# Side-chain changes in a minibinder against an Stn1 domain protein

Our target is a protein from the fungal family Herpotrichiellaceae that contains the N-terminal domain of Stn1, a subunit of the CST complex. The site spans strands, loops and helices, and mixes hydrophobic side chains with charged ones.

Here is the target: MTGGGPSGPVPSRLVFIHEIPSLPAASKVRLLGCIVRYDAIKGQILVEHAYPRSASPIPRLWVDINLVLENAKPSLLEPGTWINAIGYTRPSGWQTGGKSGKKPQDLYETVFLQAVLIWDATAVRIEDYEDILEEQRRVRRQLKSDRNSSQNDFQRALTMRHRQQDAAPIDTYFEV

And here is our starting binder, 75 residues long: NDDDEDLSPEELREVIEKLAEEKGLPPEIKADILGYAYLLIEAGKVKKVKKLKKIVKAFGSKNPPDVLDAARDIR

Here is the predicted structure of the unmutated complex.
Amino acid sequence: MTGGGPSGPVPSRLVFIHEIPSLPAASKVRLLGCIVRYDAIKGQILVEHAYPRSASPIPRLWVDINLVLENAKPSLLEPGTWINAIGYTRPSGWQTGGKSGKKPQDLYETVFLQAVLIWDATAVRIEDYEDILEEQRRVRRQLKSDRNSSQNDFQRALTMRHRQQDAAPIDTYFEV
Amino acid sequence: NDDDEDLSPEELREVIEKLAEEKGLPPEIKADILGYAYLLIEAGKVKKVKKLKKIVKAFGSKNPPDVLDAARDIR
């Protein structure tokens, strides 16, 4: 729930598609993806974003566009089109009820995005988008890791101290 | 070009707010962009207007008001 408070709407969390399966249900997210396929019967598009570049298979996500479908230009939905999407993550159990008992083949079949906004991203420089998002992820990890990394840095520093001498140390935080 | 000057965090926040307003971005997109930029400014990862403009281009490019306005009306 967005509080809908006086300061305006709740910001969406900017994520790569590969992060989607790890998010709590009903997370409000924003993502970038390239349309692979449009299922006009279900009003759903399959999107992908090949990041990290080594990802195999390429991270994919079904996006339900029924809430925005009448406003989407047909050209926006063509395979190969890059789009931005904002929406809420949902578990896919309801949509696979007719195939109950069948294990999903890939993680993108366990979660979908219920889109509330989609728009053209053709003008986006994808490498810049990826760089900025990765910077944000690093900053968030650094902020969150203050307590946890103190334990890990302590263990790493103890290891480096035992190897000290002529080793080519990685700069590490200190230890006791 | 003044976009290459280093600015203080306070100046950078004022600039990103002005850029988001000038683009006429819908409230949800504006909130996203401000949040993304503020995080990086506070972490010292943004020092120049040039990078703020890159952030706006990456996350606010292609004015979507027709699509967003219609989607909100459906709500």
């Amino acid at each position: 729930m967005t509080g809908g408070g006086p300061s305006g709407p709740v910001p969406s969390r900017l994520v790569f598609i590969h992060e989607i399966p790890s998010l709590p249900a009903a997370s409000k997210v924003r993502l970038l993806g390239c349309i692979v396929r449009y299922d006009a019967i279900k009003g759903q598009i399959l999107v992908e974003h090949a990041y990290p570049r080594s990802a195999s298979p390429i991270p994919r996500l079904w996006v339900d566009i029924n809430l925005v479908l009448e406003n989407a230009k047909p050209s926006l939905l063509e395979p190969g089109t890059w789009i931005n999407a904002i929406g809420y993550t949902r578990p896919s159990g309801w949509q696979t009820g007719g195939k109950s008992g069948k294990k999903p083949q890939d993680l993108y079949e366990t979660v979908f995005l219920q889109a509330v906004l989609i728009w053209d991203a053709t003008a986006v420089r994808i490498e810049d988008y990826e760089d900025i998002l990765e910077e944000q992820r690093r900053v968030r990890r650094q902020l969150k890791s203050d307590r946890n990394s103190s334990q890990n840095d302590f263990q790493r520093a103890l290891t480096m101290r035992h190897r000290q001498q002529d080793a080519a140390p990685i700069d590490t935080y200190f230890e006791v | 070009n003044d976009d290459d000057e280093d600015l203080s965090p306070e100046e950078l926040r004022e600039v990103i707010e002005k850029l988001a307003e000038e683009k006429g971005l819908p409230p949800e997109i504006k909130a996203d962009i401000l949040g993304y930029a503020y995080l990086l400014i506070e972490a010292g990862k943004v020092k120049k207007v040039k990078k703020l403009k890159k952030i706006v281009k990456a996350f606010g490019s292609k004015n979507p008001p027709d699509v967003l306005d219609a989607a909100r009306d459906i709500r």

The binder meets the site mainly through two helices. Helix 2 runs from target P9 and W119, past S12, to the target helix carrying Q136, V139 and R140. Helix 3 faces target L14, R30, Y129 and I132.

The structures and binding effects we will discuss are model predictions, so experiments might tell a different story. Each variant is made from the best design so far, the incumbent, and compared with it.

1. We begin with L40A in helix 2 and F59R in helix 3. This variant ranks far lower than the start. Binder L40 originally rests against target E135 and Q136, while F59 sits among target L14, R30, Y129 and I132. The model cannot place the variant reliably, so we have no new contacts to inspect. A charge in that largely hydrophobic pocket, beside an arginine, is plausibly costly, though shortening L40 may also hurt.

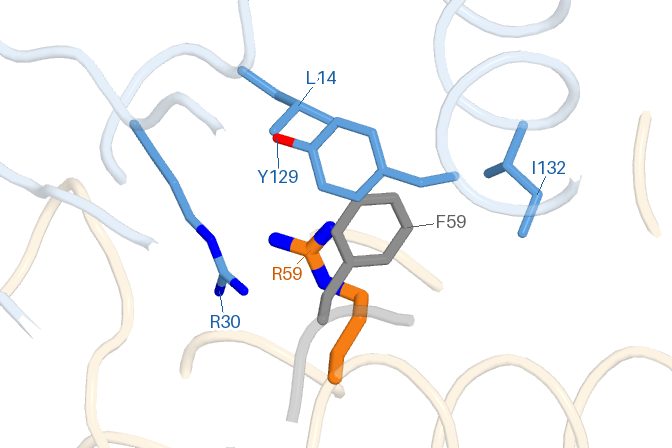
F59R, laid onto the earlier pose near target L14, R30, Y129 and I132, with the old side chain gray, the new one orange and target residues blue. Here and below, any dashes link polar atoms that lie close in one sampled model; the description keeps to bonds found in a majority of the models.

2. Next come I29L and L39H, both in helix 2, and the pair is predicted to bind much more weakly. Binder residue 29 still touches target W119, and residue 39 still lies against Q136, V139 and R140. The contacts therefore don't explain the drop, although a polar histidine ring may suit V139 less well than leucine does.

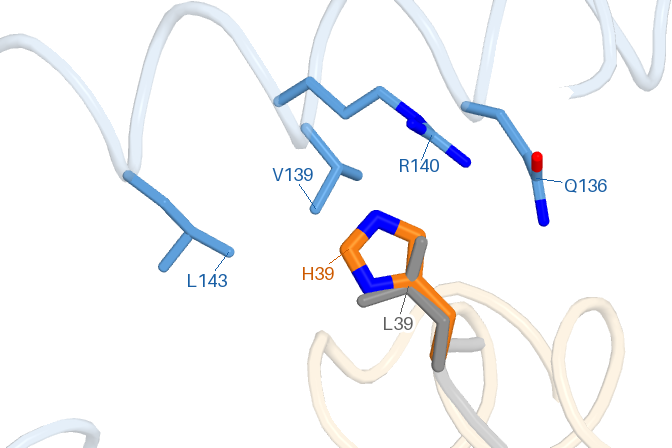
L39H beside target Q136, V139, R140 and L143.

3. Now take D32A in helix 2 with A70Y in the tail, the loop that follows helix 3. By the model, this variant is far less likely to bind. Binder D32 hydrogen-bonds to the backbone and side chain of target S12 and forms a salt bridge with R30, whereas A70 has no consistent partner. No dependable arrangement emerges for the variant. Losing the carboxylate is the natural suspect, but we cannot rule out the bulky tyrosine.

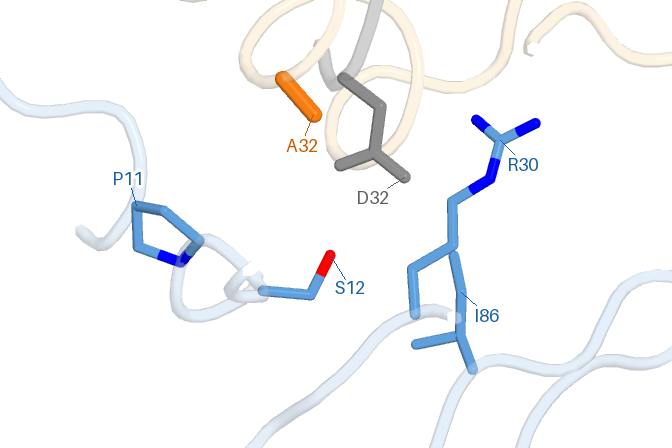
D32A with target P11, S12, R30 and I86.

4. This variant combines E28I in helix 2 with P64A in the tail. It ranks higher and becomes the incumbent. Binder residue 28 trades its contact with target P9 and its salt bridge to target K28 for packing against I86. A64 reaches target W119, where proline had no lasting contact. The binder also shifts, bringing its P65 onto target L117 and its I74 onto Y88. The added hydrophobic packing may be responsible, but neither mutation can be credited alone.

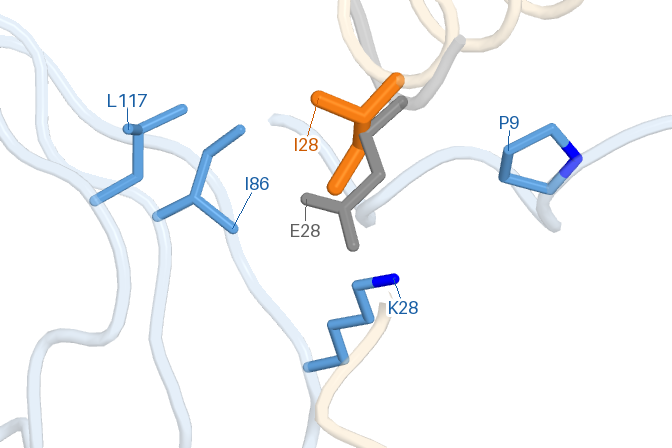
E28I among target P9, K28, I86 and L117.

5. With G35I in helix 2 and D69G in the tail, the predicted effect is strongly negative. Isoleucine leans on target P11, which glycine only grazed. Binder residue 69 loses a salt bridge to target K28 and instead hydrogen-bonds to N71 through its backbone. The binder moves, so perhaps the added bulk displaces helix 2, or perhaps the lost charge pair matters more.

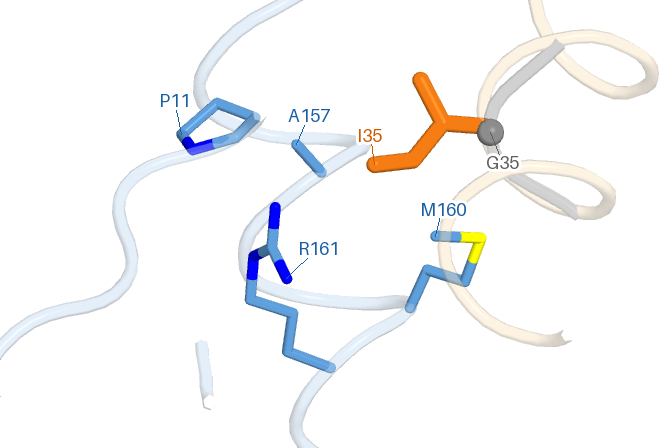
G35I near target P11, A157, M160 and R161, with the old binder laid onto the new pose.

6. Consider L39E in helix 2 together with K54H in helix 3. The result ranks far worse. Glutamate replaces leucine's packing on target Q136, V139 and R140 with a hydrogen bond to Q136 and a salt bridge to R140. Binder residue 54 moves from target D128 to I132. As the pose changes, binder D32 loses its salt bridge to target R30, and I74 leaves target Y88. The new polar bonds apparently fail to repay those losses.

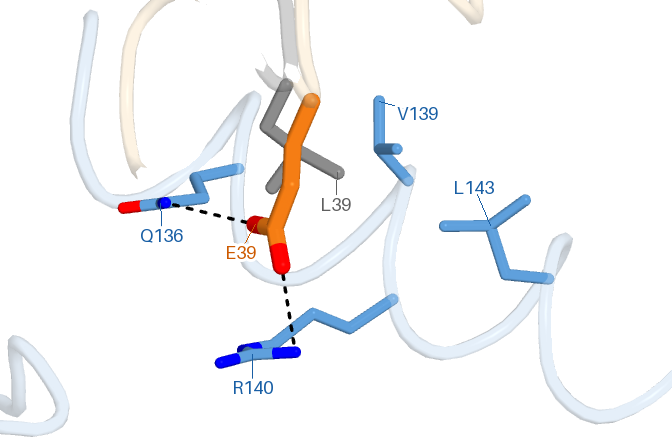
L39E facing target Q136, V139, R140 and L143.

7. Here we have A58K in helix 3 and I74L in the tail, and the model finds binding much less likely. In the incumbent, A58 nestles against target Y129 and I74 against Y88. The variant's placement is too uncertain to read. Lysine may be too long for the space alanine occupies, though the tail mutation could contribute.

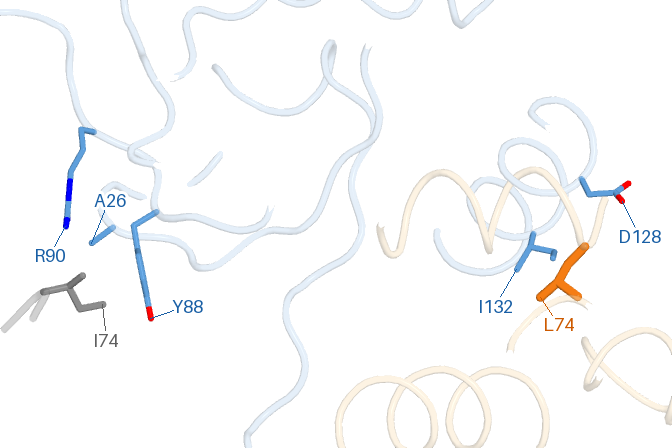
I74L, laid onto the earlier pose, with target A26, Y88, R90, D128 and I132.

8. We turn to S61P and A64P, both in the tail. This variant is predicted to bind more tightly, and both mutations carry forward. Binder residue 61 only brushes target W119 before and after, and the restored P64 gives up its contact there. In the shifted pose, binder I29 gains packing on target L117 and D32 on S12, while I74 leaves target Y88. Proline restricts the backbone, so a stiffer loop may seat the binder better, but that is an inference about the pair.

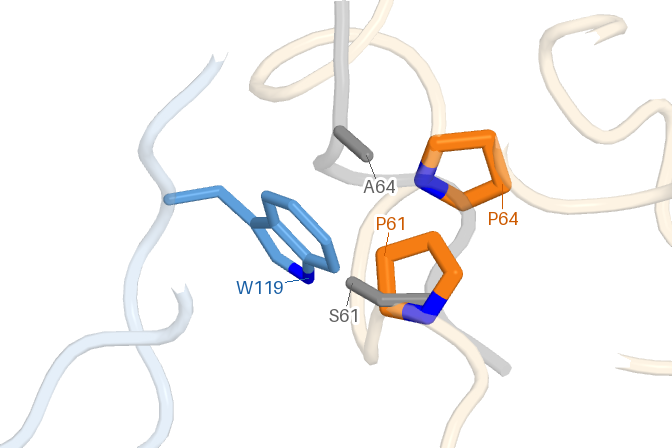
S61P and A64P around target W119.

9. Now try Y36N in helix 2 and V67M in the tail. The variant ranks lower. Binder Y36 lies against target L14 and Q136 and hydrogen-bonds to the S12 backbone. Asparagine keeps the Q136 packing and bonds to R140, but reaches neither L14 nor S12. Methionine, meanwhile, retains valine's contact with target W119 and loses L117. Both positions give up hydrophobic contact, which could account for the decline.

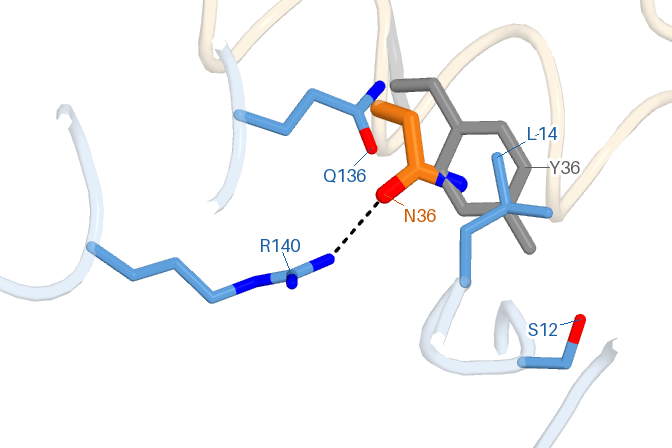
Y36N with target S12, L14, Q136 and R140, the old binder laid onto the new pose.

10. Pairing Y36F with L39E, both in helix 2, gives much weaker predicted binding. Phenylalanine lacks the hydroxyl that bonded to target S12, yet fits against L14, I132, L133 and Q136. Glutamate exchanges leucine's contact with target V139 for a hydrogen bond to Q136. Since variants 2 and 6 also replace L39 and fall sharply, suspicion settles on that position.

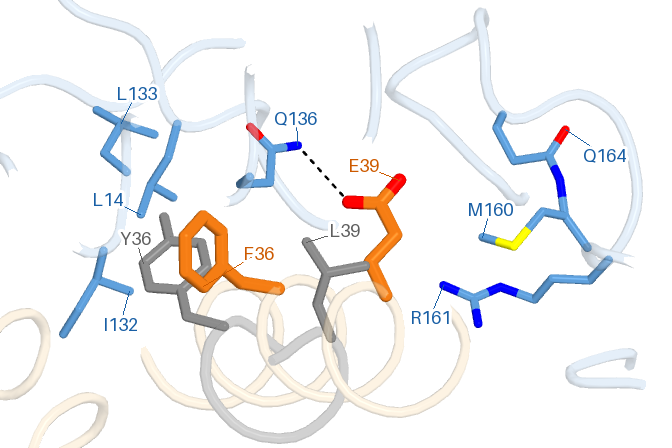
Y36F and L39E with target residues including L14, I132, L133 and Q136.

11. This time I29L in helix 2 accompanies F59L in helix 3, and the ranking is essentially unchanged. Binder residue 29 keeps target L117 and W119. L59 holds on to target L14, R30 and Y129, including the backbone hydrogen bond to R30, but misses I132. Binder D32 also loses its salt bridge. Leucine seems an adequate hydrophobic substitute at both positions, which points toward L39H as the trouble in variant 2. The incumbent stays.

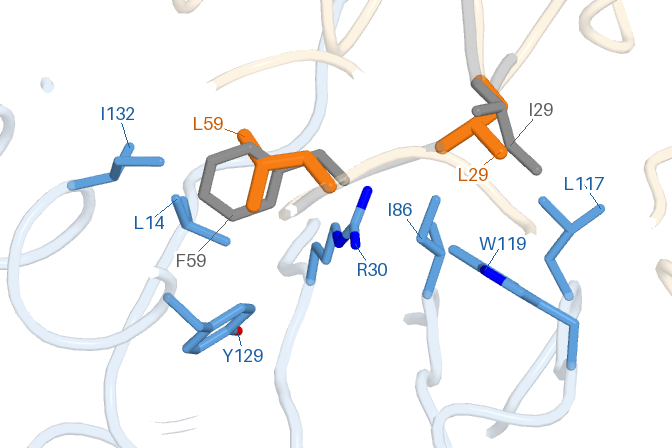
F59L and I29L with target L14, R30, L117, W119, Y129 and I132.

12. Next are A58W in helix 3 and K62V in the tail. Their predicted effect is large and negative. Alanine makes only glancing contact in the incumbent, whereas tryptophan spreads across target V124, R125, D128 and I132. Valine loses lysine's contact with target A123, and the binder shifts, separating its K54 from target D128. Together with variant 7, this suggests limited room at position 58.

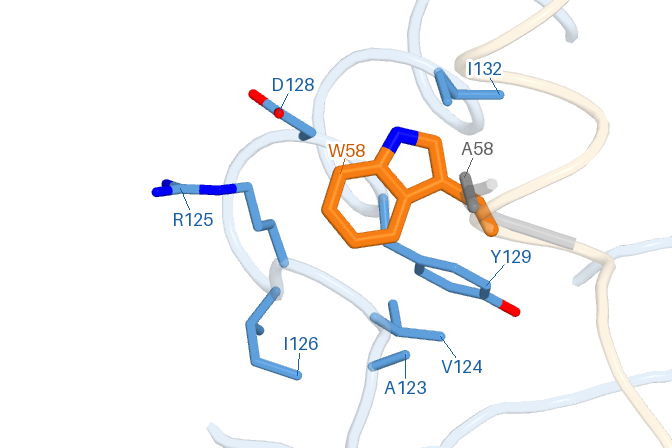
A58W against target V124, R125, D128, Y129 and I132.

13. Take Y36L in helix 2 with D73E in the tail. The variant ranks about level with the incumbent and is not kept. Leucine sits against target I132 and Q136, giving up L14 and the tyrosine's hydrogen bonds. The longer acid at binder position 73 loses the hydrogen bond to target N71. Either these bonds contribute little, or the new packing offsets their loss.

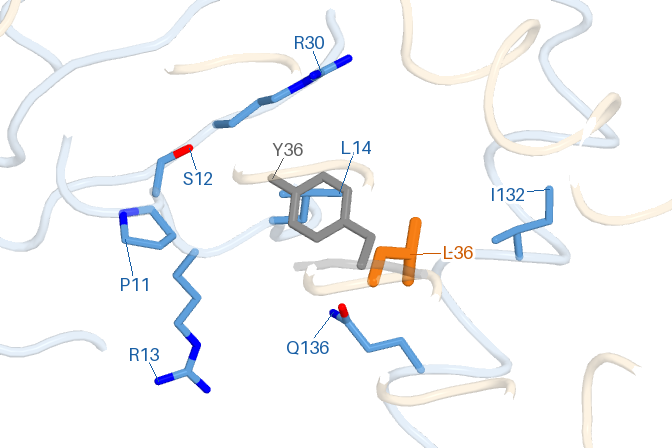
Y36L amid target S12, L14, I132 and Q136.

14. With A70L and D73H, both in the tail, predicted binding hardly moves, and the incumbent remains. Leucine just skims target N71 and L117, where alanine had no regular partner. Histidine drops aspartate's bond to target N71 and only grazes L67 and V116. These binder side chains appear to be peripheral.

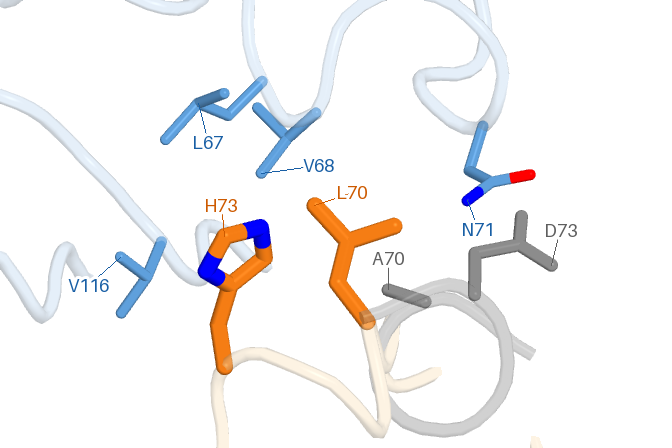
A70L and D73H near target L67, V68, N71 and V116, with the old binder laid onto the new pose.

15. Here Y36L is joined by R72G in the tail. The model rates it about as likely to bind as the incumbent, so neither mutation is retained. Leucine again takes up target I132 and Q136 while releasing S12 and L14. Binder residue 72 has no stable contact as either arginine or glycine, which strengthens the case that Y36L is roughly an even trade.

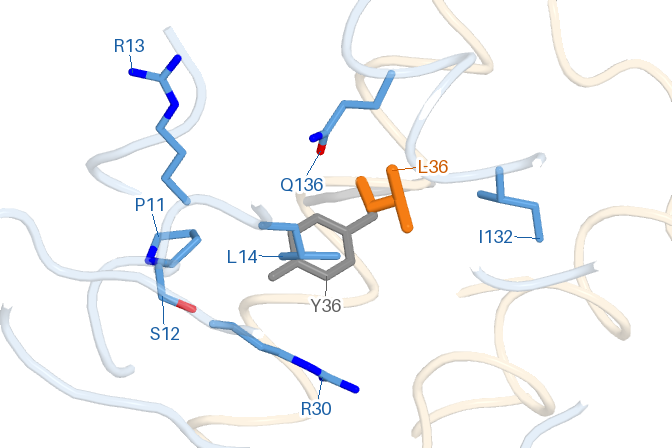
Y36L with target P11, S12, L14, I132 and Q136.

16. Now combine I28E and Y36L in helix 2. This variant ranks better and takes over as incumbent. The restored glutamate leaves target I86, lies along P9 and L117, and renews the salt bridge with target K28. L36 again contacts target I132 and Q136, and binder A58 settles against target Y129. Because Y36L looks neutral with other partners, glutamate is the likelier source of the gain, though it is not tested alone. Variant 4 improves with the opposite mutation, so either P64A drives that result or the preference depends on the surrounding sequence.

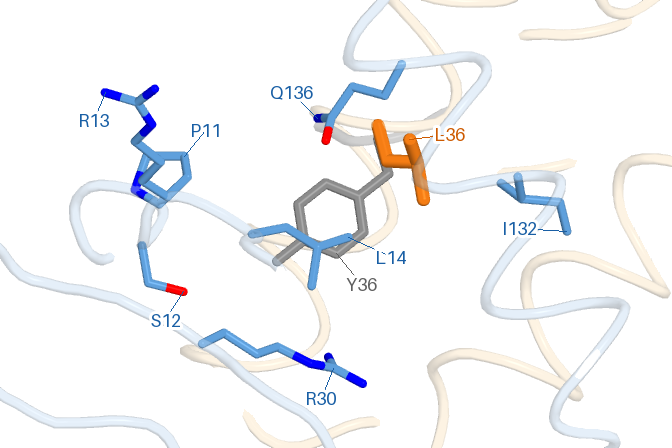
Y36L alongside target S12, L14, R30, I132 and Q136.

17. We move to I29K and L36E, both in helix 2. The pair ranks far lower. In the incumbent, I29 covers target L117 and W119, and L36 covers I132 and Q136. The model finds no convincing way to seat the variant. Burying charges against these surfaces probably costs too much in lost hydration, though we cannot divide the blame.

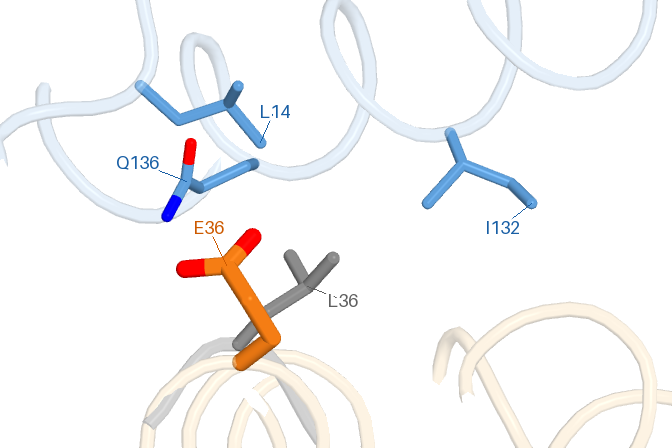
L36E, laid onto the earlier pose, with target L14, I132 and Q136.

The best design overall is variant 16. It ranks far higher than the start, and its interface is predicted with confidence. Since positions 28 and 64 return to their original residues, its net mutations are just Y36L and S61P.

Its sequence is: NDDDEDLSPEELREVIEKLAEEKGLPPEIKADILGLAYLLIEAGKVKKVKKLKKIVKAFGPKNPPDVLDAARDIR

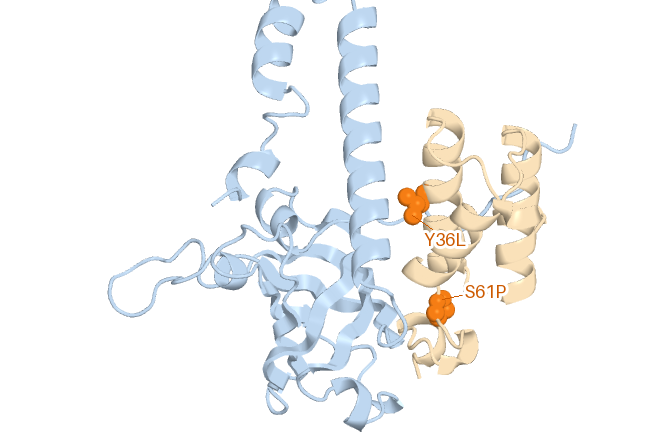
The whole final complex, with the target pale blue, the binder pale orange and side chains that differ from the start as orange spheres.

So what does this target want? Bearing in mind that the mutations come in pairs, the predictions favor hydrophobic side chains at the heart of the interface. Binder position 29 suits isoleucine or leucine against target L117 and W119, and position 36 suits leucine or tyrosine beside target Q136. Position 39 does best as leucine on target V139, and position 59 takes phenylalanine or leucine among target L14, R30 and Y129.

Around that core, the predictions favor an aspartate at binder position 32, facing target S12 and R30, and a small residue at 58. In the best design, binder E28 pairs with target K28, and prolines at 61 and 64 lead into a tail whose L68 and A70 make backbone hydrogen bonds with target I118 and V116. The side chains at binder positions 72 and 73 seem to matter little.

The model disfavors variants that put charged or strongly polar residues in the hydrophobic positions, add bulk at 35 or 58, or remove the acid at 32. Even a new salt bridge is no assurance of tighter predicted binding when it replaces a well-seated leucine.